Scientist: A tryptophan sits in a helical stretch of this site on the ribosomal N-acetyltransferase YdaF from Betaproteobacteria. The binder is a nanobody, numbered sequentially along its chain.

The target sequence is MNPILLDFPDEITTKRLIIRCPRSGDGLAMHEAKTESIQQLRQFPASLPWAMHEPTADDAEIFCRQSHADFMSRSNLNMLVFLKETGQFVGASGLHRIDWEIPKFEIGYWCRTSLHGHGLITEAVSALSQFAFEHLKAKRLEIIADDLNTASWRVAEKAGFELEGILKNERSDPDGTLRNTRIYARTA

The starting nanobody is QVQLVETGGGLVQPGGSLRLSCTASGYTFDNYIDNWVRQAPGKGLEWLSGINLDGRTIYYVDSVKGRFTISRDNAKNTLYLQMNSLQPDDTAVYFCARSENLRFSAFQRVYWGQGTQVTVSS

Predicted complex (target, then binder):
Amino acid sequence: MNPILLDFPDEITTKRLIIRCPRSGDGLAMHEAKTESIQQLRQFPASLPWAMHEPTADDAEIFCRQSHADFMSRSNLNMLVFLKETGQFVGASGLHRIDWEIPKFEIGYWCRTSLHGHGLITEAVSALSQFAFEHLKAKRLEIIADDLNTASWRVAEKAGFELEGILKNERSDPDGTLRNTRIYARTA
Amino acid sequence: QVQLVETGGGLVQPGGSLRLSCTASGYTFDNYIDNWVRQAPGKGLEWLSGINLDGRTIYYVDSVKGRFTISRDNAKNTLYLQMNSLQPDDTAVYFCARSENLRFSAFQRVYWGQGTQVTVSS
């Protein structure tokens, strides 16, 4: 089946969160969250190159509108995470590197710095995983992280993902420094 | 996979100009950002500029805005950096880098060129 014909929700509600497709007007909240978080996001420039760009409000709004179009075309399922009670922007989580024939998805995510330590992104990743299994009929979900990015791969473990391997010397920085890559998965 | 080759580095006087090229060959991502990144002697990587596949999203770090211009020629699979008003502290190895355009991913792949030396000196 062509995935553009698949009907599924564009919003997920959890105990504390609303996770939804980006809309026009979301750019300001995302820009503020990225600006607050930029120093932490820049800790892994070889794996998070998008954080190395200077954040602007216009770029954030363009991204939200482009992500909405990508969601409708089923090419990439970016979603934004909000606190249900207050509407505050928490961060983002989405389904990427989609192979609709399996189907298989990779989950990416980040959380604004002021809201770290409350399990919010773990809650979002768990809900997005359930959404992918139930609505998208996923056979495989992946989380890939730099071995040194402990915060990222601990989210994977808390969300029930199993470590399938640590790929040693899988990447190199330009100066020759070798990096290990963790591969986590859940399967159905 | 993709191979990236930088050319156009060299010695230039302060106030001078250079144009760097980066030619890509081989298989690559369907959606990507091409970047220029430099490393001065004894310093870390500085991400200078990036341009997306269709050329509509361009960024620059403040230290090079107005002096450097990124562009691309998709027919030749070539990325350019026009560098004007060069100063001694622009001396560095300049790398091109091609990264996946998945902004919300916790992990994105990056391919690097081998770099080209730019030296600004009288």

Colleague: The structures and binding effects may be believable, but all are computed, not measured.

Scientist: The first step changes the binder's CDR3 loop: phenylalanine 104 to tyrosine and phenylalanine 107 to valine. Phe104 lies against target Met30 and Phe63, and Phe107 against target Ser47, Ile144 and Arg171. Does the pair help, hurt or do neither?

Colleague: It's predicted to help, and becomes the current lead. Tyr104 only grazes the target, while Val107 keeps Ser47 and Ile144. Binder Arg103 gains a salt bridge to target Asp70, and binder Ala106 a backbone hydrogen bond to target Trp50. The loop may settle better, though neither mutation can be credited alone.

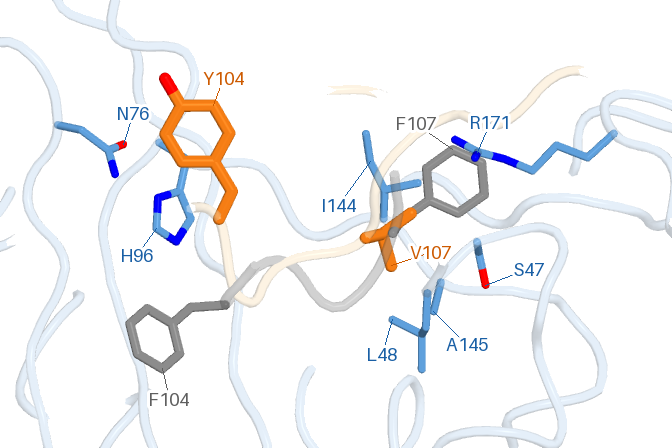
Phenylalanine 104 to tyrosine and phenylalanine 107 to valine, old side chains gray and new orange, with target residues including His96 and Ile144 in blue. The close-ups each come from a single predicted structure, whose polar contacts are dashed; some don't hold up in repeat predictions, and the text doesn't count them.

Scientist: In CDR3, Glu100 forms a salt bridge with target Arg97, and Arg109 with target Glu170. Does glutamate 100 to tryptophan with arginine 109 to leucine strengthen binding?

Colleague: No, predicted binding gets far weaker, and no reliable pose emerges. Losing both charge pairs is a likely cause.

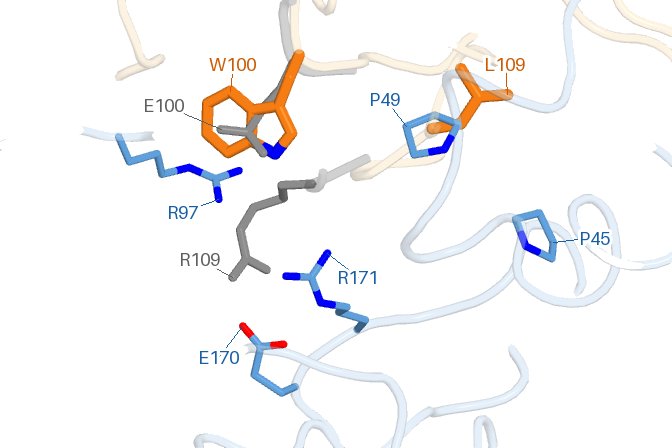
Glutamate 100 to tryptophan and arginine 109 to leucine, overlaid on the earlier pose by target Arg97 and Glu170.

Scientist: Asn35 in CDR1 hydrogen-bonds to target His53. With asparagine 35 to arginine, plus arginine 109 to serine opposite target Glu170, would the binder lose grip?

Colleague: Yes, its modelled grip loosens greatly, leaving its placement uncertain. Serine cannot replace the salt bridge, and the new arginine may crowd His53.

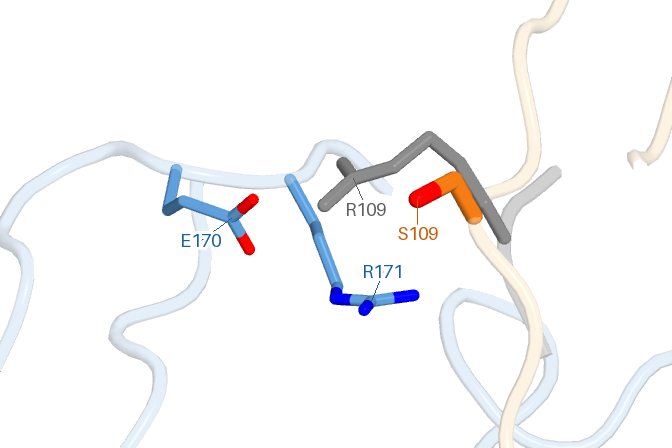
Arginine 109 to serine, overlaid on the earlier pose by target Glu170 and Arg171.

Scientist: Would arginine 109 to lysine alone, at that same salt bridge, hurt how the binder sticks?

Colleague: Yes, it's predicted to hurt badly, with no dependable pose. Positive charge apparently isn't enough; arginine's reach and forked hydrogen-bonding tip may matter.

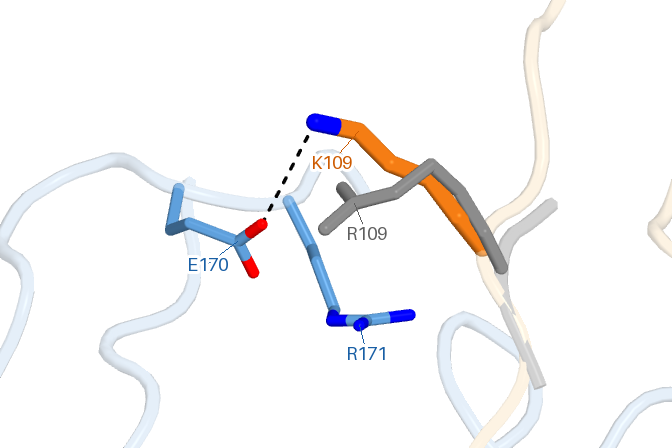
Arginine 109 to lysine, beside target Glu170 and Arg171.

Scientist: Binder Tyr104 only brushes target Trp50, Phe63 and His96. Does tyrosine 104 to phenylalanine leave binding intact?

Colleague: Yes, essentially untouched in the prediction. The ring rests on His96, so the hydroxyl seems dispensable here. The current lead keeps tyrosine.

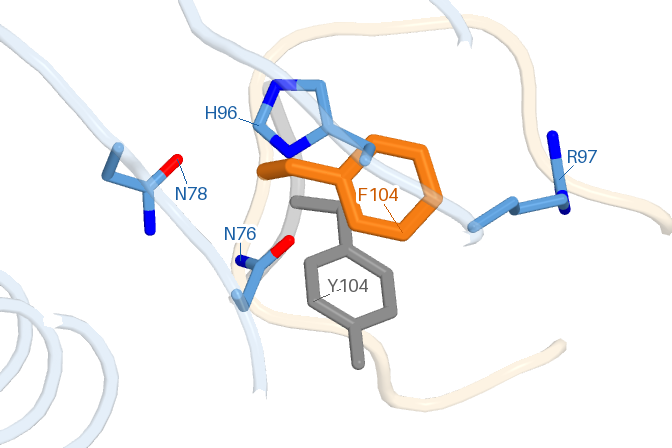
Tyrosine 104 to phenylalanine, near target His96 and Arg97.

Scientist: Binder Arg103 touches target Phe63 and Gln66 and pairs with Asp70. Imagine changing only arginine 103 to alanine. How would affinity compare?

Colleague: Expected affinity is comparable, and arginine stays. Alanine contacts target Phe63 and Asn78. Perhaps the salt bridge barely repays the cost of taking its charges out of water.

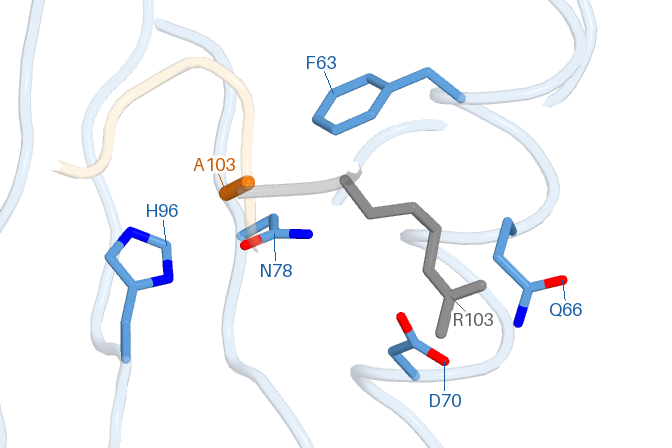
Arginine 103 to alanine, with target Phe63, Gln66 and Asp70.

Scientist: Ser105 in CDR3 makes only glancing contacts, including target Trp50 and Trp110. How do you rate serine 105 to methionine?

Colleague: It helps predicted binding and joins the current lead. Methionine reaches target Met30, Lys34, Trp50, Phe63 and Trp110, probably filling a largely hydrophobic pocket that serine cannot. Target His53 also trades its hydrogen bond with binder Tyr59 for one with framework Trp47.

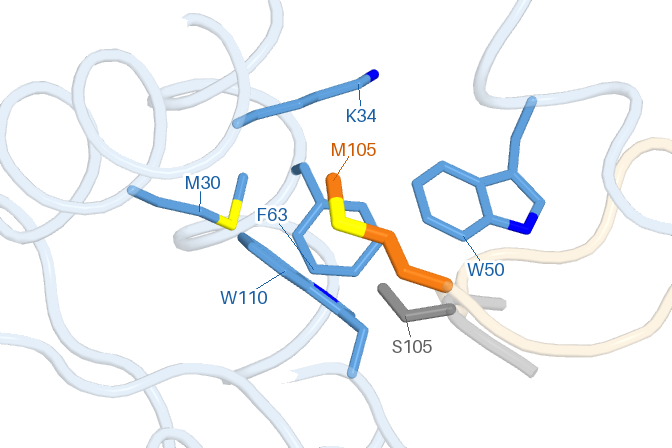
Serine 105 to methionine, among target Met30, Trp50, Phe63 and Trp110.

Scientist: Binder Tyr104 now touches target His96 and hydrogen-bonds to Arg97. Binder Ala106 sits against target Gly108, its backbone bonded to Trp50. Does tyrosine 104 to phenylalanine with alanine 106 to aspartate strengthen the hold?

Colleague: No, computed binding is much weaker, without a trustworthy pose. Phenylalanine was tolerated earlier, so I suspect burying aspartate's charge, although tyrosine now has a hydrogen bond to lose.

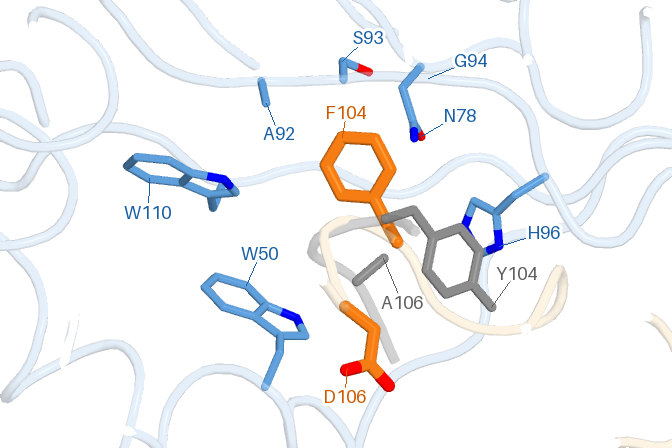
Tyrosine 104 to phenylalanine and alanine 106 to aspartate, near target Trp50, His96 and Trp110.

Scientist: Binder Met105 occupies that aromatic pocket. Would a methionine 105 to alanine variant lose grip?

Colleague: Yes, its grip is expected to loosen. Alanine merely skims the target, and binder Tyr104 loses target Arg97. Emptying the pocket is the likely cost.

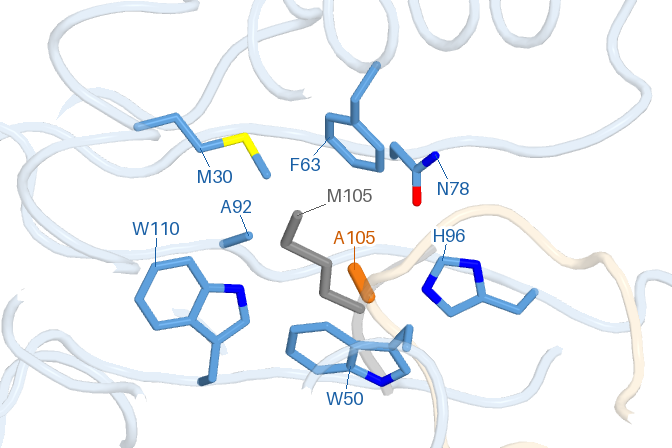
Methionine 105 to alanine, with target Met30, Trp50 and Phe63.

Scientist: Ser99 in CDR3 rests against target Pro49. Would serine 99 to lysine hurt, together with methionine 105 to valine in the pocket?

Colleague: Yes, it's predicted to hurt severely, and the binder can't be placed reliably. Valine may be too short for the pocket, or lysine too large beside Pro49.

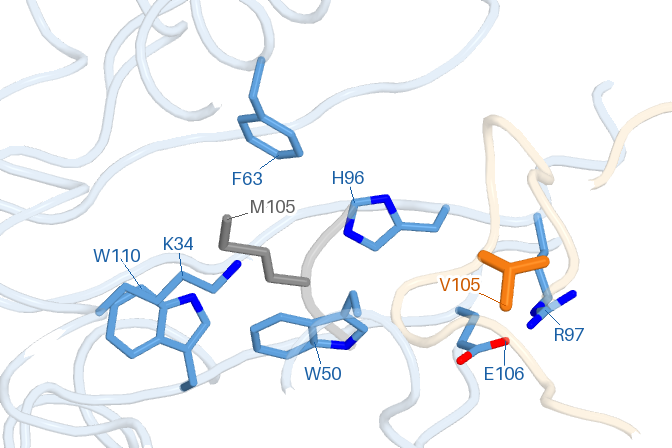
Methionine 105 to valine, overlaid on the earlier pose by target Trp50, Phe63 and Trp110.

Scientist: Binder Arg103's backbone bonds to target Asn76 and Asn78, and binder Ala106's to target Trp50. Does arginine 103 to proline with alanine 106 to proline leave binding intact?

Colleague: No, it impairs modelled binding. Pro103 meets target Phe63, Pro106 meets target His96 and Gly108, and binder Tyr104 moves toward target Met30. Those backbone bonds disappear, plausibly because proline lacks an amide hydrogen and constrains the loop.

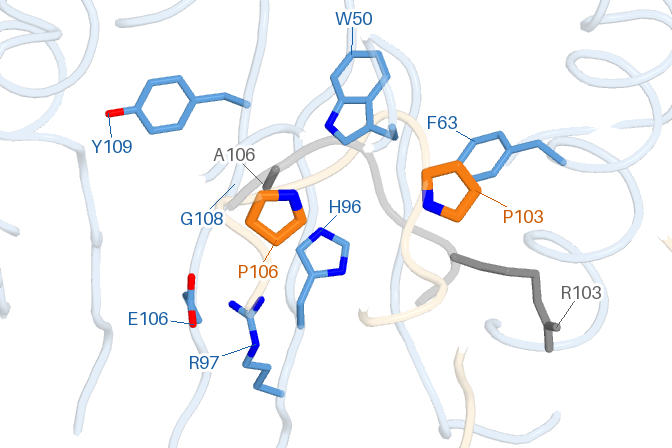
Arginine 103 to proline and alanine 106 to proline, near target Phe63, His96 and Gly108.

Scientist: Binder Tyr104 contacts target His96 and Arg97, and binder Val107 contacts target Ser47 and Ile144. Imagine tyrosine 104 to histidine with valine 107 to lysine. How would affinity compare?

Colleague: Predicted affinity is far lower. Histidine keeps His96 but loses Arg97. Lysine retains valine's contacts but brings positive charge near target Arg171, which may repel it.

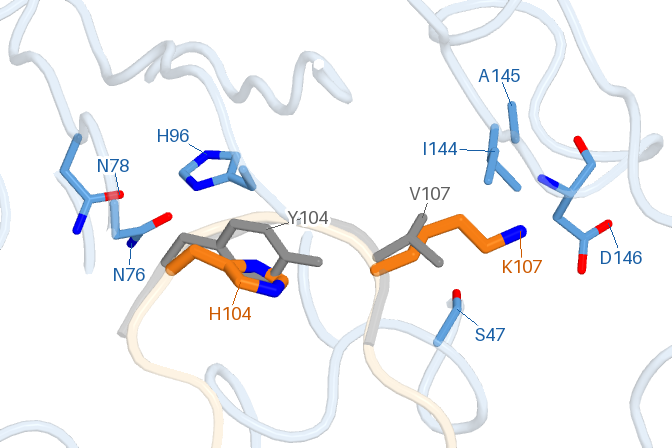
Tyrosine 104 to histidine and valine 107 to lysine, with target Ser47, His96 and Ile144.

Scientist: Binder Asn35 now grazes target His53, while binder Arg109 still pairs with target Glu170. Rate asparagine 35 to tyrosine with arginine 109 to asparagine.

Colleague: It hurts computed binding greatly, and no convincing pose results. Losing arginine could suffice, so tyrosine's effect is unclear.

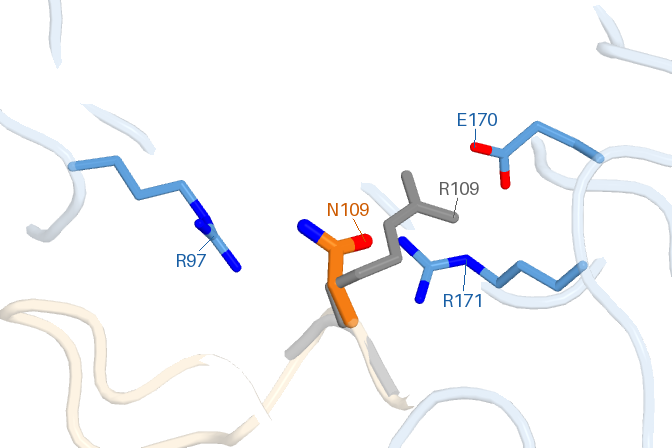
Arginine 109 to asparagine, overlaid on the earlier pose by target Arg97, Glu170 and Arg171.

Scientist: Does arginine 103 to glutamate, opposite target Asp70, with tyrosine 104 to phenylalanine, against target His96 and Arg97, strengthen binding?

Colleague: No, predicted binding weakens sharply. The pose shifts, Glu103 hardly touches the target, Phe104 moves among target Met30, Trp50 and Phe63, and several framework contacts vanish. Since alanine was tolerated at 103, repulsion from Asp70 seems likelier than simply missing the salt bridge.

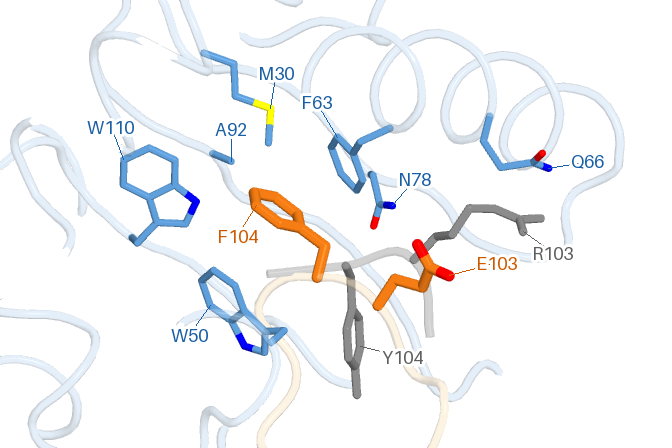
Arginine 103 to glutamate and tyrosine 104 to phenylalanine, near target Met30, Trp50 and Phe63.

Scientist: Tyr59 in CDR2 brushes target Glu54, and binder Val107 lies against target Ser47 and Ile144. With tyrosine 59 to lysine and valine 107 to proline, would the binder lose grip?

Colleague: No, its predicted grip tightens greatly, making this the current lead. Lysine forms a salt bridge with the target's Asp59. Proline keeps valine's contacts, including a backbone bond to target Arg97, and adds target Leu48, though binder Trp47 and Tyr104 each lose a hydrogen bond. The charge pair, a stiffer loop or both could explain the gain.

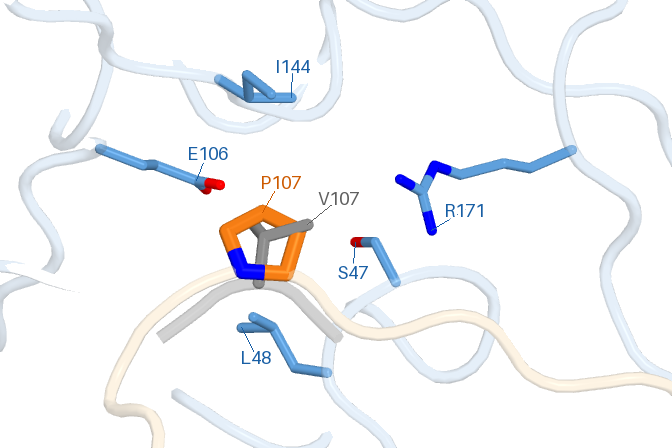
Valine 107 to proline, beside target Ser47, Leu48 and Ile144.

Scientist: Would serine 99 to leucine, against target Pro49, with arginine 109 to histidine, opposite target Glu170, hurt?

Colleague: Yes, the expected loss is large, with no credible pose. Histidine is shorter and mostly uncharged, so it probably cannot keep the bridge, and leucine may not fit.

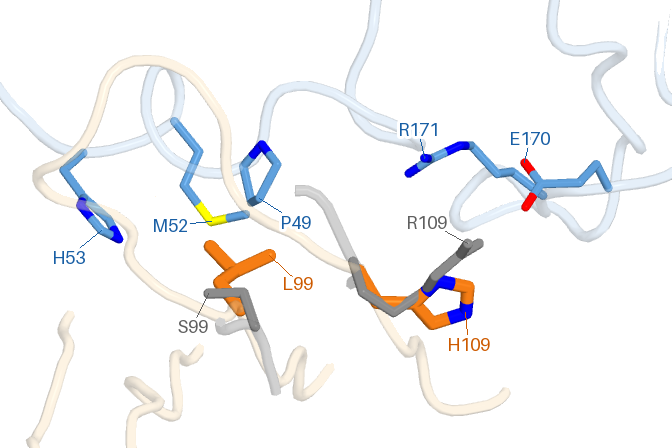
Serine 99 to leucine and arginine 109 to histidine, overlaid on the earlier pose by target Pro49 and Glu170.

Scientist: Does serine 99 to valine alone, at that Pro49 contact, leave binding intact?

Colleague: No, it badly impairs predicted binding. Valine still touches Pro49, but binder Asn35 and Arg103 lose hydrogen bonds to target His53 and Gln66, and binder Trp47 leaves target Glu54. The branched side chain may nudge the interface out of alignment.

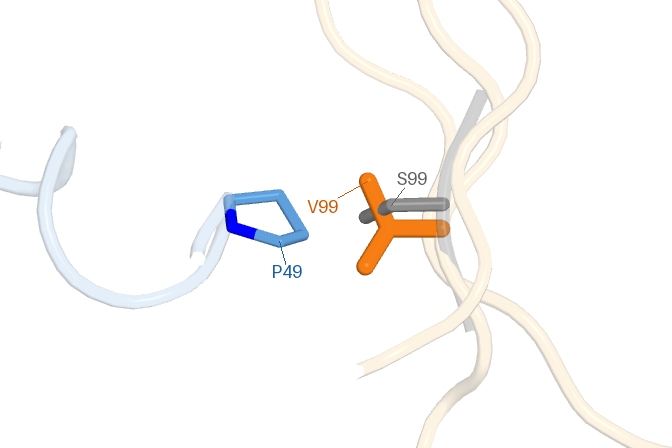
Serine 99 to valine, beside target Pro49.

Scientist: Which design ranks best overall?

Colleague: The one carrying Lys59, Tyr104, Met105 and Pro107. It has a confidently modelled interface and is predicted to bind far better than the start.

Its sequence is QVQLVETGGGLVQPGGSLRLSCTASGYTFDNYIDNWVRQAPGKGLEWLSGINLDGRTIKYVDSVKGRFTISRDNAKNTLYLQMNSLQPDDTAVYFCARSENLRYMAPQRVYWGQGTQVTVSS

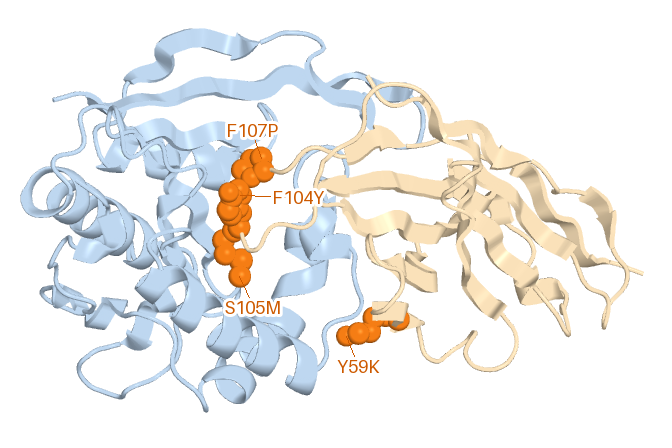
The final complex, target pale blue and binder pale orange, with side chains that differ from the start as orange spheres.

Scientist: So what does this target want from a binder?

Colleague: The predictions favor an interface carried by CDR3, with framework Leu45, Trp47 and Trp112 packing alongside. They want a long hydrophobic side chain, methionine, at 105 for the pocket by target Trp50, arginine at 109 for target Glu170, and a small serine at 99 against target Pro49. Compact proline at 107 and positive lysine at 59 are favored as a pair. Binder positions 103 and 104 look more forgiving, accepting alanine and phenylalanine respectively in an earlier lead.

They argue against replacing the binder's Arg109, even with lysine, shortening Met105 or enlarging Ser99. Less certainly, because those mutations came in pairs, they disfavor negative charge at 103 or 106, positive charge at 107, and prolines at 103 and 106, where the binder's backbone hydrogen-bonds to the target.